# Designing a minibinder against 8-oxo-dGTP diphosphatase

Our target is 8-oxo-dGTP diphosphatase from Alcaligenaceae.

Target sequence: MTTQRYPIPAAIAVVIRHNKVLLVCRGQEPNKGRWGFPGGKIEIGETIEEAALRELKEETGITAEAEHILTAFDVVIRDQMHQISHHYVLIPVLCTYLEGTAKATSDAAEAQWLPIDTLSEDDPSLIEGVLGIAKDAQYHMPVSPHKLA

Starting binder sequence: SKKEEIVKYIKELIEKYKNNIKQLIIALYYLKDYLLDYEDDEDVKEVMKLIDKIIDELKEKHGIKLTAADIAKAGKISDEIEKIVEEILN

The two are predicted to dock like this:
Amino acid sequence: MTTQRYPIPAAIAVVIRHNKVLLVCRGQEPNKGRWGFPGGKIEIGETIEEAALRELKEETGITAEAEHILTAFDVVIRDQMHQISHHYVLIPVLCTYLEGTAKATSDAAEAQWLPIDTLSEDDPSLIEGVLGIAKDAQYHMPVSPHKLA
Amino acid sequence: SKKEEIVKYIKELIEKYKNNIKQLIIALYYLKDYLLDYEDDEDVKEVMKLIDKIIDELKEKHGIKLTAADIAKAGKISDEIEKIVEEILN
Repeated sequence: MTTQRYPIPAAIAVVIRHNKVLLVCRGQEPNKGRWGFPGGKIEIGETIEEAALRELKEETGITAEAEHILTAFDVVIRDQMHQISHHYVLIPVLCTYLEGTAKATSDAAEAQWLPIDTLSEDDPSLIEGVLGIAKDAQYHMPVSPHKLA
Repeated sequence: SKKEEIVKYIKELIEKYKNNIKQLIIALYYLKDYLLDYEDDEDVKEVMKLIDKIIDELKEKHGIKLTAADIAKAGKISDEIEKIVEEILN
């Protein structure tokens, strides 16, 4: 196994509609078969927001508008020999849905809107950290005062 | 009343999913989620509290833990529930 020389910056798109978060089931390692946000490596010449929106569109068909960066953190994954197999600097971007119907592409096995209240931290099918990011994003979303009246 | 119609639907869900408690809990979660758009209605608030109580009791009684994979498989249930909530409340 070749050691990754540098951490890789990656962006994820956090899209929330009606207390649901858009997640994809990963079709590739790492975390194949687990649910997480659409996203991927930031390409040369892209801003963080552009990468999040590009990956969102490519993986789910959804078009959105980037609002702001929520945070940044490290994802370090080790192999069976305890050597670092992957290191990402992961940057969640809060996005506002504009249009499209969620449909998985070749890089994702499935795409689905999942109610945030049904997700739990000890869920083995959910990538670690996803729930915390979803709740942080939900906290930063404005509540529509018109629906309260 | 709206409260009575939603409670009737909860009873229908309980009967429909009596042999699959995991799917029943998921259906109740989706029902609560769609009712959130109407939470300014006092009858809806009361029903949402009832739903929470039912979910807690079902999870405790049956030792149920839900996964994202479980919930994703129930997407058709979500569509059905959305239609019924809109029919009752709109």

Every gain, loss and tie described here, like every structure, is estimated by computation rather than measured.

## Helices 2 and 4 and the loop at position 66

We begin with Y29A in the binder's helix 2 and L66A in the loop before helix 4. Predicted binding is essentially unchanged. Neither this variant nor the starting design can be placed reliably on the target, so we have no contacts to compare. The starting design remains our reference, the best design so far, on which each new variant is built.

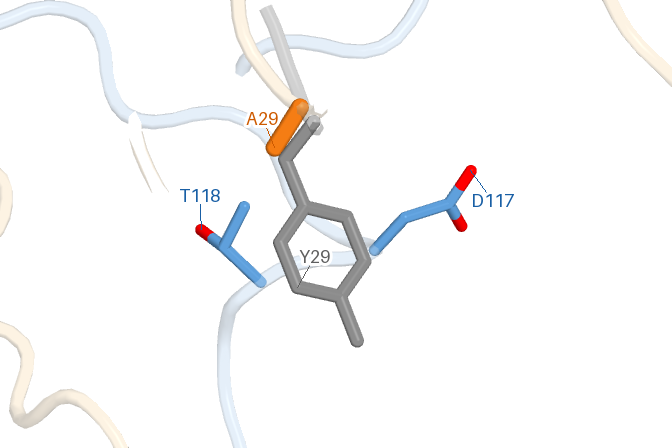
Y29A near target D117 and T118, with the old side chain in gray, the new one in orange and target residues in blue. In every panel, a dashed line is a polar contact in that particular model; the description keeps to bonds found in a majority of the models.

Next come L36T in helix 2 and A68H in helix 4, and the pair is inferior by the score. Both mutations add polarity, and histidine also adds bulk, but without a dependable binding position we cannot say which matters.

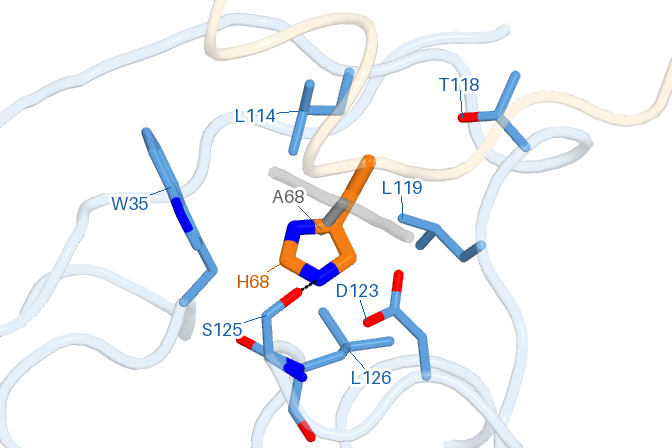
A68H, with target residues including W35, L114 and D123.

Combining L66I with A68Y also gives a predicted loss. The placement is still uncertain, so contacts offer no explanation. This variant and the previous one both put a ring at binder position 68, a tentative sign that bulk is unwelcome there.

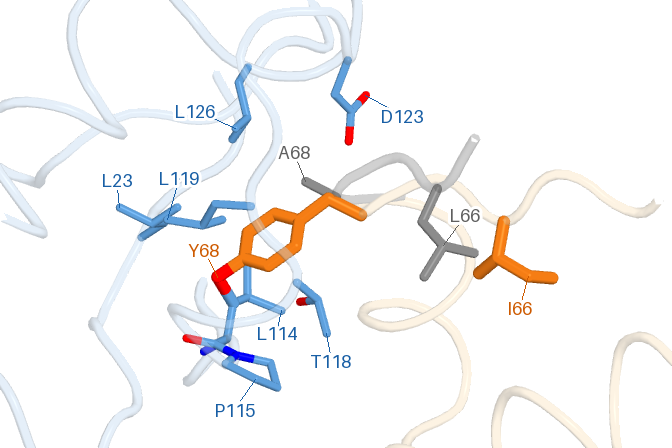
A68Y and L66I, shown with target L114, T118, D123 and their neighbors.

Now take D33A in helix 2 with G75R in helix 4. The modelled interaction gets much stronger, and a well-defined complex appears. Binder A33 rests against target P115, and its backbone hydrogen-bonds to target N19. Binder R75 lies along target Q112 and hydrogen-bonds to the backbone of target A111.

Plausibly, alanine spares the cost of burying a charge against proline, while replacing glycine steadies helix 4. We cannot divide the credit, and both mutations go into the new reference.

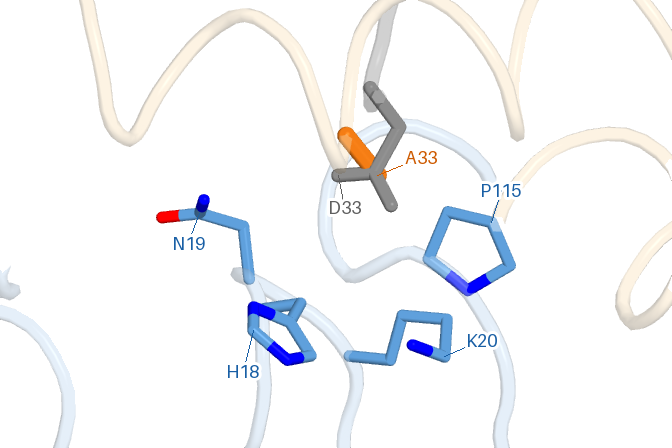
D33A beside target H18, N19, K20 and P115.

On this background, K65R with A68V is neutral by the score. Arginine keeps the salt bridge that binder K65 makes with target D122, as we might expect of another long, positive side chain. Valine retains the contact with target W35 and reaches target L114, while its backbone keeps the hydrogen bond to target D123 and loses the one to S125. A little extra bulk seems tolerable, but the reference stays as it is.

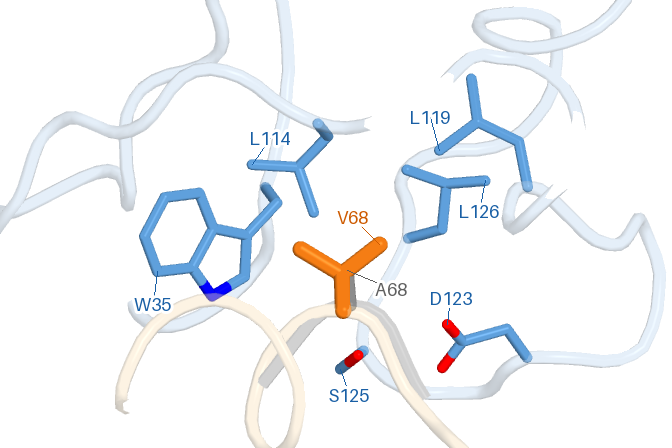
A68V among target W35, L114, D123 and S125.

What about A33S with R75N? Predicted binding holds level, and neither mutation is kept. Serine is small enough to reproduce alanine's contacts with target N19 and P115. Asparagine still leans on target Q112, though it gives up the bond to the A111 backbone. Arginine itself therefore seems dispensable at binder position 75.

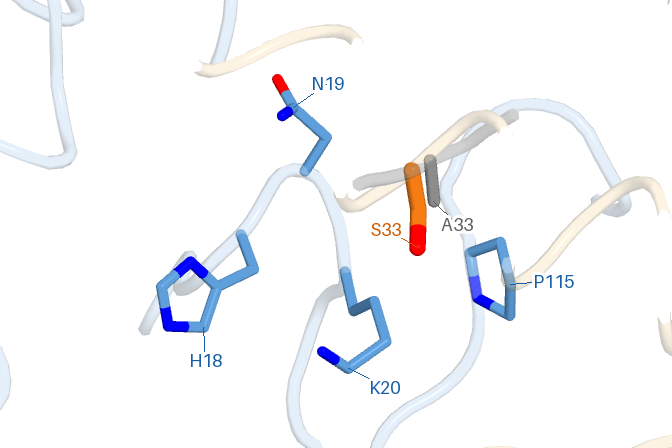
A33S with target H18, N19, K20 and P115.

## Along helix 2 and across to helix 4

The variant carrying L36F and Y38I ties with the reference in the prediction and is set aside. Phenylalanine sits against target N19 just as leucine does, while isoleucine loses the tyrosine's contact with target H146. Nearby, binder A33 and D37 give up hydrogen bonds to target N19 and gain packing against target K20 and H18, respectively. These exchanges may roughly cancel.

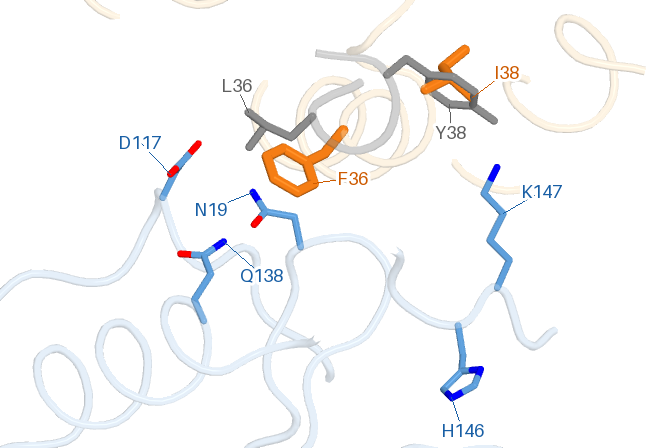
L36F and Y38I, with target residues including N19 and H146.

Y30K together with D41W is predicted to destabilize the complex severely. In the reference, binder Y30 lies against target K20 and P115 and hydrogen-bonds to the backbone of target W113, whereas binder D41 has no lasting partner. The variant no longer has a reliable binding position at all. Exchanging an aromatic ring for a positive charge beside target K20 is a likely cause, although the new tryptophan could contribute.

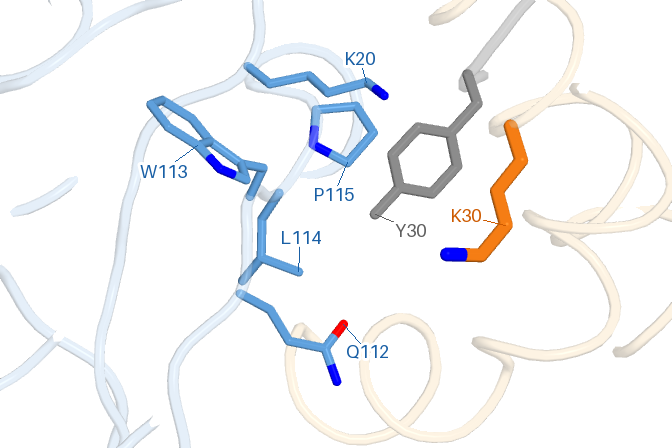
Y30K near target K20, W113 and P115.

With two glycines, Y38G and A68G, the modelled interaction gets weaker. Binder position 38 lets go of target H146. Position 68 keeps its backbone hydrogen bonds to target D123 and S125 but no longer touches W35. The salt bridge from binder K65 to target D122 also goes, as does the packing of binder I71 against target L114. Glycine offers no side chain to pack and may loosen both helices.

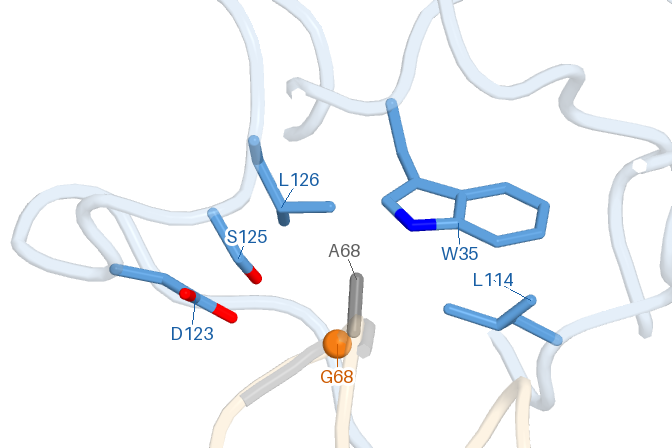
A68G with target W35, L114, D123, S125 and L126.

Pair Y38I with L66A, and we see a large predicted loss. The contact with target H146 disappears, along with binder L66's glancing touch on target D123. Binder A68 comes away from target W35 and binder R75 from target Q112, though binder D37 gains packing against target H18.

Since Y38I is tolerated alongside L36F, suspicion falls on L66A. Leucine may support the loop that positions helix 4. Its removal in our first variant would then pass unnoticed because there is no defined complex to disturb.

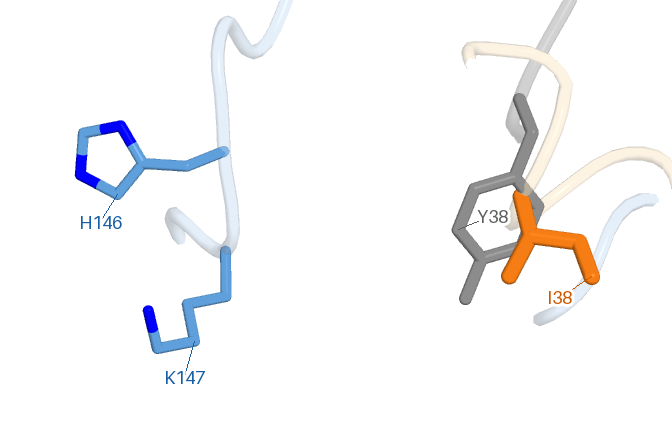
Y38I beside target H146 and K147.

D41S with A69D makes no appreciable difference to predicted binding, so we keep the reference. Binder position 41 has no steady partner either way. Aspartate at 69 preserves the backbone hydrogen bond to target S125 and adds a hydrogen bond to target W35. That new bond may only repay the cost of stripping water from a carboxylate.

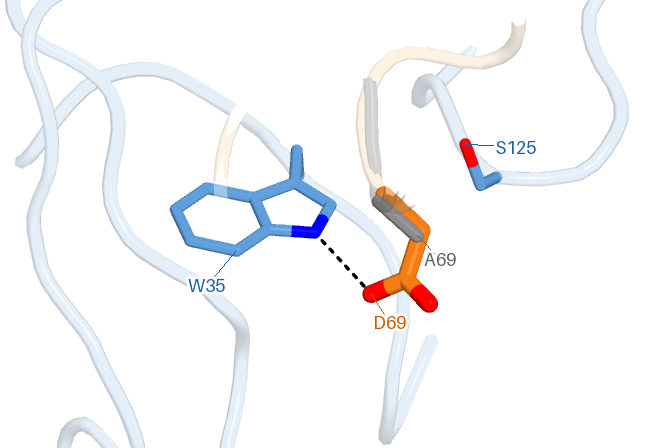
A69D next to target W35 and S125.

Y29L combined with A68Q is predicted to impair binding greatly. Binder Y29 spans target D117 and T118, while leucine reaches only T118. Glutamine at 68 leaves target W35 and S125, hydrogen-bonding to the target's T118 backbone and settling against L119 and D123.

Further out, binder K32 and K65 lose their salt bridges to target D117 and D122, and binder T67 parts from target D123, although binder E82 finds target R17. The longer side chain may push the binder out of register, but we cannot separate that from the loss of the tyrosine.

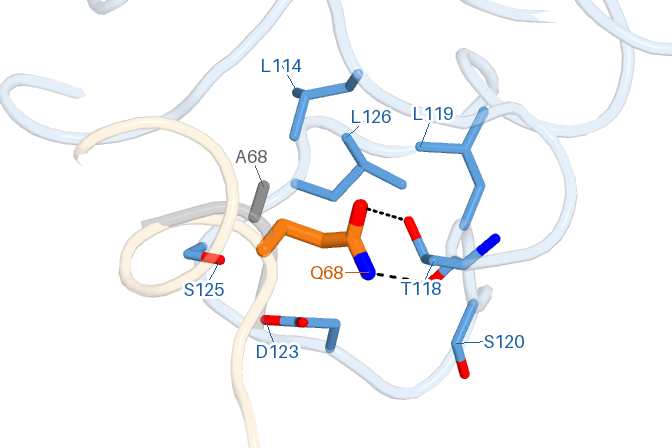
A68Q among target residues including T118, L119 and D123.

The combination of D37A and L66H is far inferior by the score. Binder D37 hydrogen-bonds to target H18 and N19, whereas alanine merely grazes H18. Histidine at 66 trades a faint contact with target D123 for a hydrogen bond to the T118 backbone. Meanwhile, binder A33 loses its bond to target N19, and binder K65 its bridge to target D122. The missing carboxylate, a reshaped loop or both could be responsible.

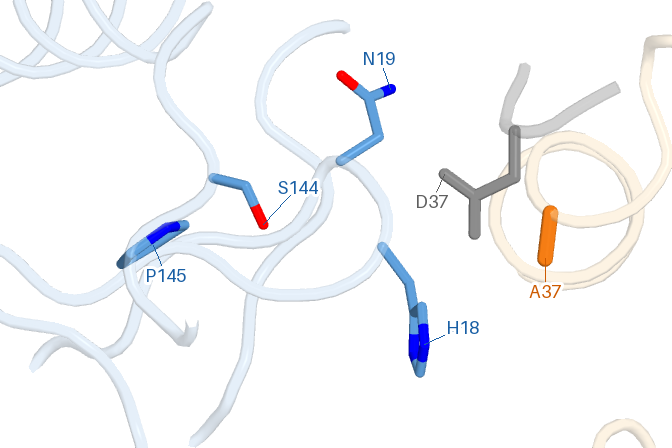
D37A with target H18, N19, S144 and P145.

When the loop takes L66A and T67I together, the modelled interaction becomes much weaker. Binder position 66 now presses on target D123, while position 67 slips from packing against it to hardly meeting it. Binder A68 exchanges target W35 for L126, binder I71 leaves target L114, and binder K65 again loses target D122. This fits the idea that the loop sets the position of helix 4, though L66A is not isolated here either.

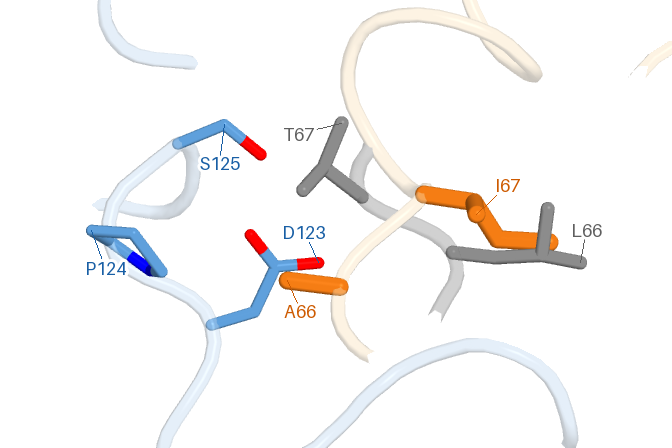
T67I and L66A alongside target D123, P124 and S125.

## Around target N19, K20 and Q112

We turn to L36Y in helix 2 and S78D in helix 4, which together are predicted to improve binding. Tyrosine maintains leucine's contact with target N19. Where binder S78 only brushes target K20, aspartate forms a salt bridge with it and hydrogen-bonds to target Q112. Binder Y30 gains a bond to Q112 too, and binder A33 now meets K20. In exchange, binder A33 and D37 lose their hydrogen bonds to target N19, and binder R75 stops packing against Q112.

Charge pairing with target K20 is an appealing explanation, but neither mutation is tested alone. Both enter the new reference.

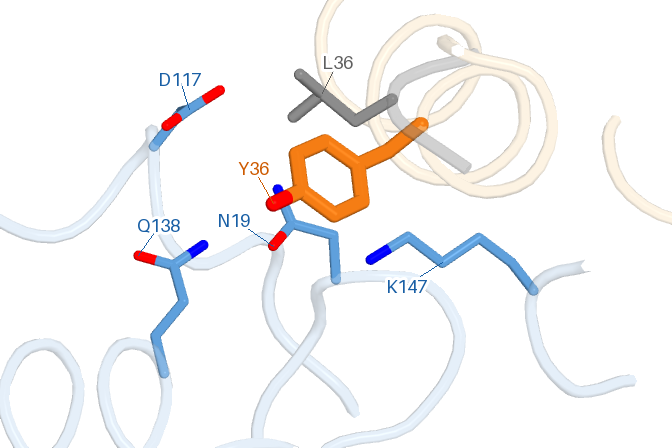
L36Y with target N19, D117, Q138 and K147.

From there, I71M with R75I is predicted to destabilize the complex. Methionine stays against target T118 but shifts from L114 to P115. Isoleucine at 75 touches target Q112, yet cannot replace arginine's hydrogen bonds to the target backbone at A102 and A111. Binder Y30 and D78 also lose their bonds to Q112. A nonpolar side chain may suit this polar patch poorly, and the changed packing at 71 may add to the cost.

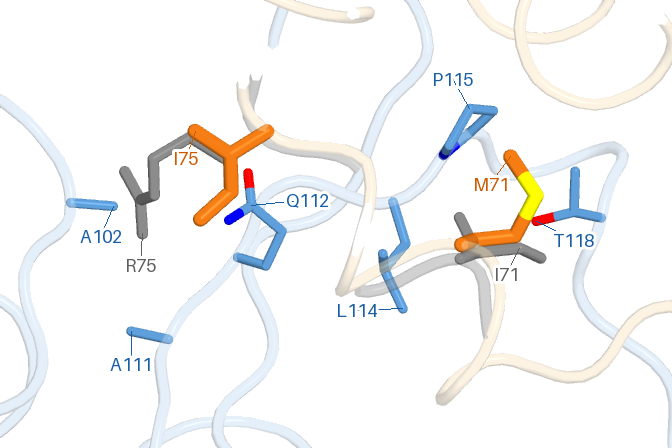
I71M and R75I near target A102, A111, Q112, L114, P115 and T118.

Y30F with R75E brings neither a predicted gain nor a loss, and the reference stands. Phenylalanine keeps the packing against target K20 and P115 without tyrosine's hydrogen bonds, suggesting that the ring matters more than the hydroxyl. Glutamate gives up arginine's bonds to the target backbone and hydrogen-bonds to target Q112, while binder D78 loses its own bond there. Binder position 75 appears to accept polar side chains of either charge.

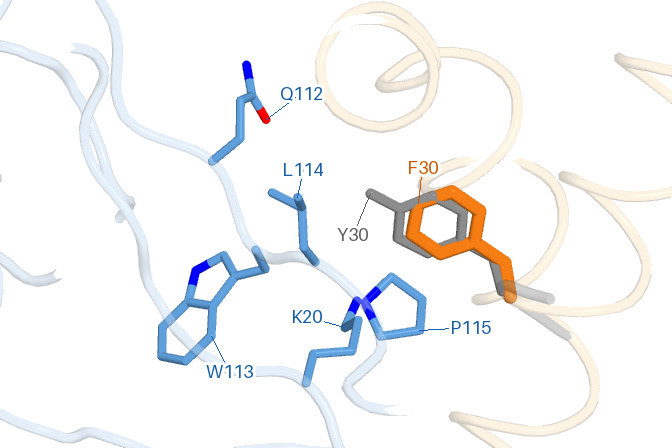
Y30F beside target K20, Q112, W113 and P115.

With Y34D and A74H, the modelled interaction is about as strong as before, and neither mutation is adopted. Binder Y34 lies against target H18 and K20 and hydrogen-bonds to K20; aspartate replaces all this with a salt bridge to K20, perhaps an even trade. Binder position 74 only skims target Q112 in either form. New contacts from binder A33, R75 and E82 to target N19, Q112 and R17, respectively, bring no net advantage.

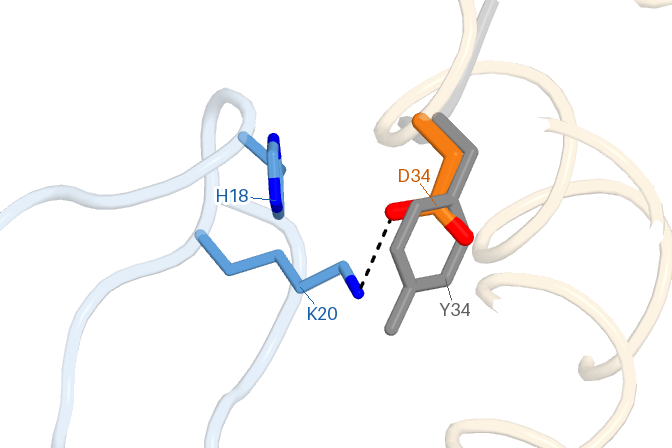
Y34D next to target H18 and K20.

Y34H with T67V comes out equivalent by the score and leaves the reference in place. Histidine preserves the packing against target H18 and the hydrogen bond to target K20, though it no longer packs against that lysine. Valine, close to threonine in shape, still rests on target D123, so the hydroxyl seems unnecessary. Binder D78 loses its bond to target Q112 with no evident penalty.

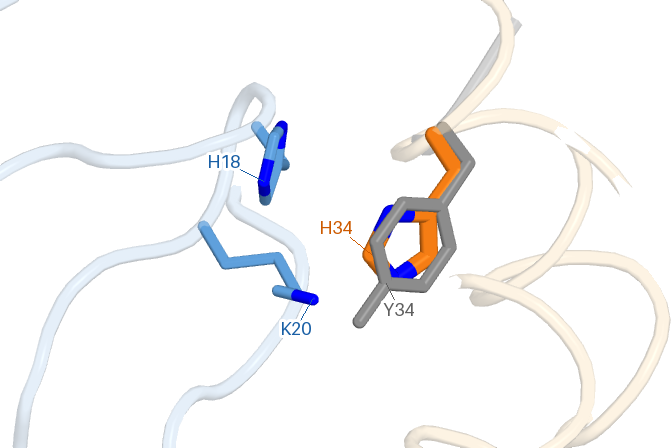
Y34H shown with target H18 and K20.

## The whole interface

The best design overall carries D33A, L36Y, G75R and S78D. It is far superior to the start by the score, and its interface is predicted with confidence.

Final binder sequence: SKKEEIVKYIKELIEKYKNNIKQLIIALYYLKAYLYDYEDDEDVKEVMKLIDKIIDELKEKHGIKLTAADIAKARKIDDEIEKIVEEILN

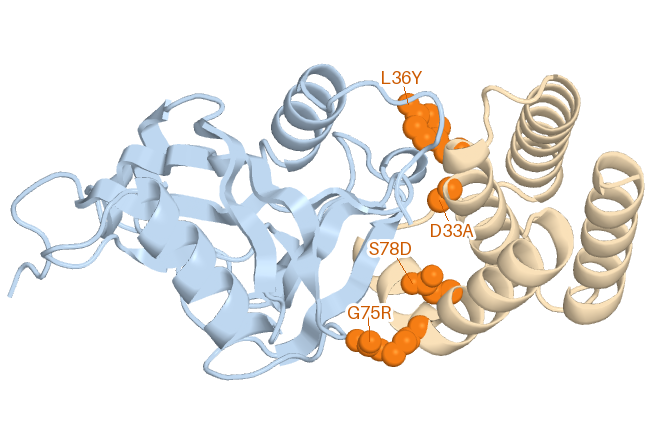
The final complex, with the target in pale blue, the binder in pale orange and the side chains that differ from the start as orange spheres.

So what does this target want from a binder? On helix 2, the predictions favor an aromatic ring at 30 against target K20 and P115, and a small, uncharged residue at 33. They also support keeping binder Y29 and K32 by target D117, and binder D37 by target H18, although none is tested alone. Position 34 accepts several polar partners for target K20, and position 36 accommodates leucine or an aromatic ring against target N19.

In the loop, the favored arrangement is a positive charge at 65 for target D122, leucine at 66, and threonine or valine at 67 against target D123. On helix 4, it is alanine or valine at 68 against target W35, with the backbone at 68 and 69 bonding to target D123 and S125. The best design continues with I71 against target L114 and T118, A72 against target W35 and Q112, a polar side chain at 75, and aspartate at 78 facing target K20.

With the caution that every mutation comes paired with another, the predictions argue against glycine or a large side chain at binder position 68, lysine at 30, replacing L66, and combining methionine at 71 with isoleucine at 75. They favor preserving the fit of both helices and the loop over adding an extra contact.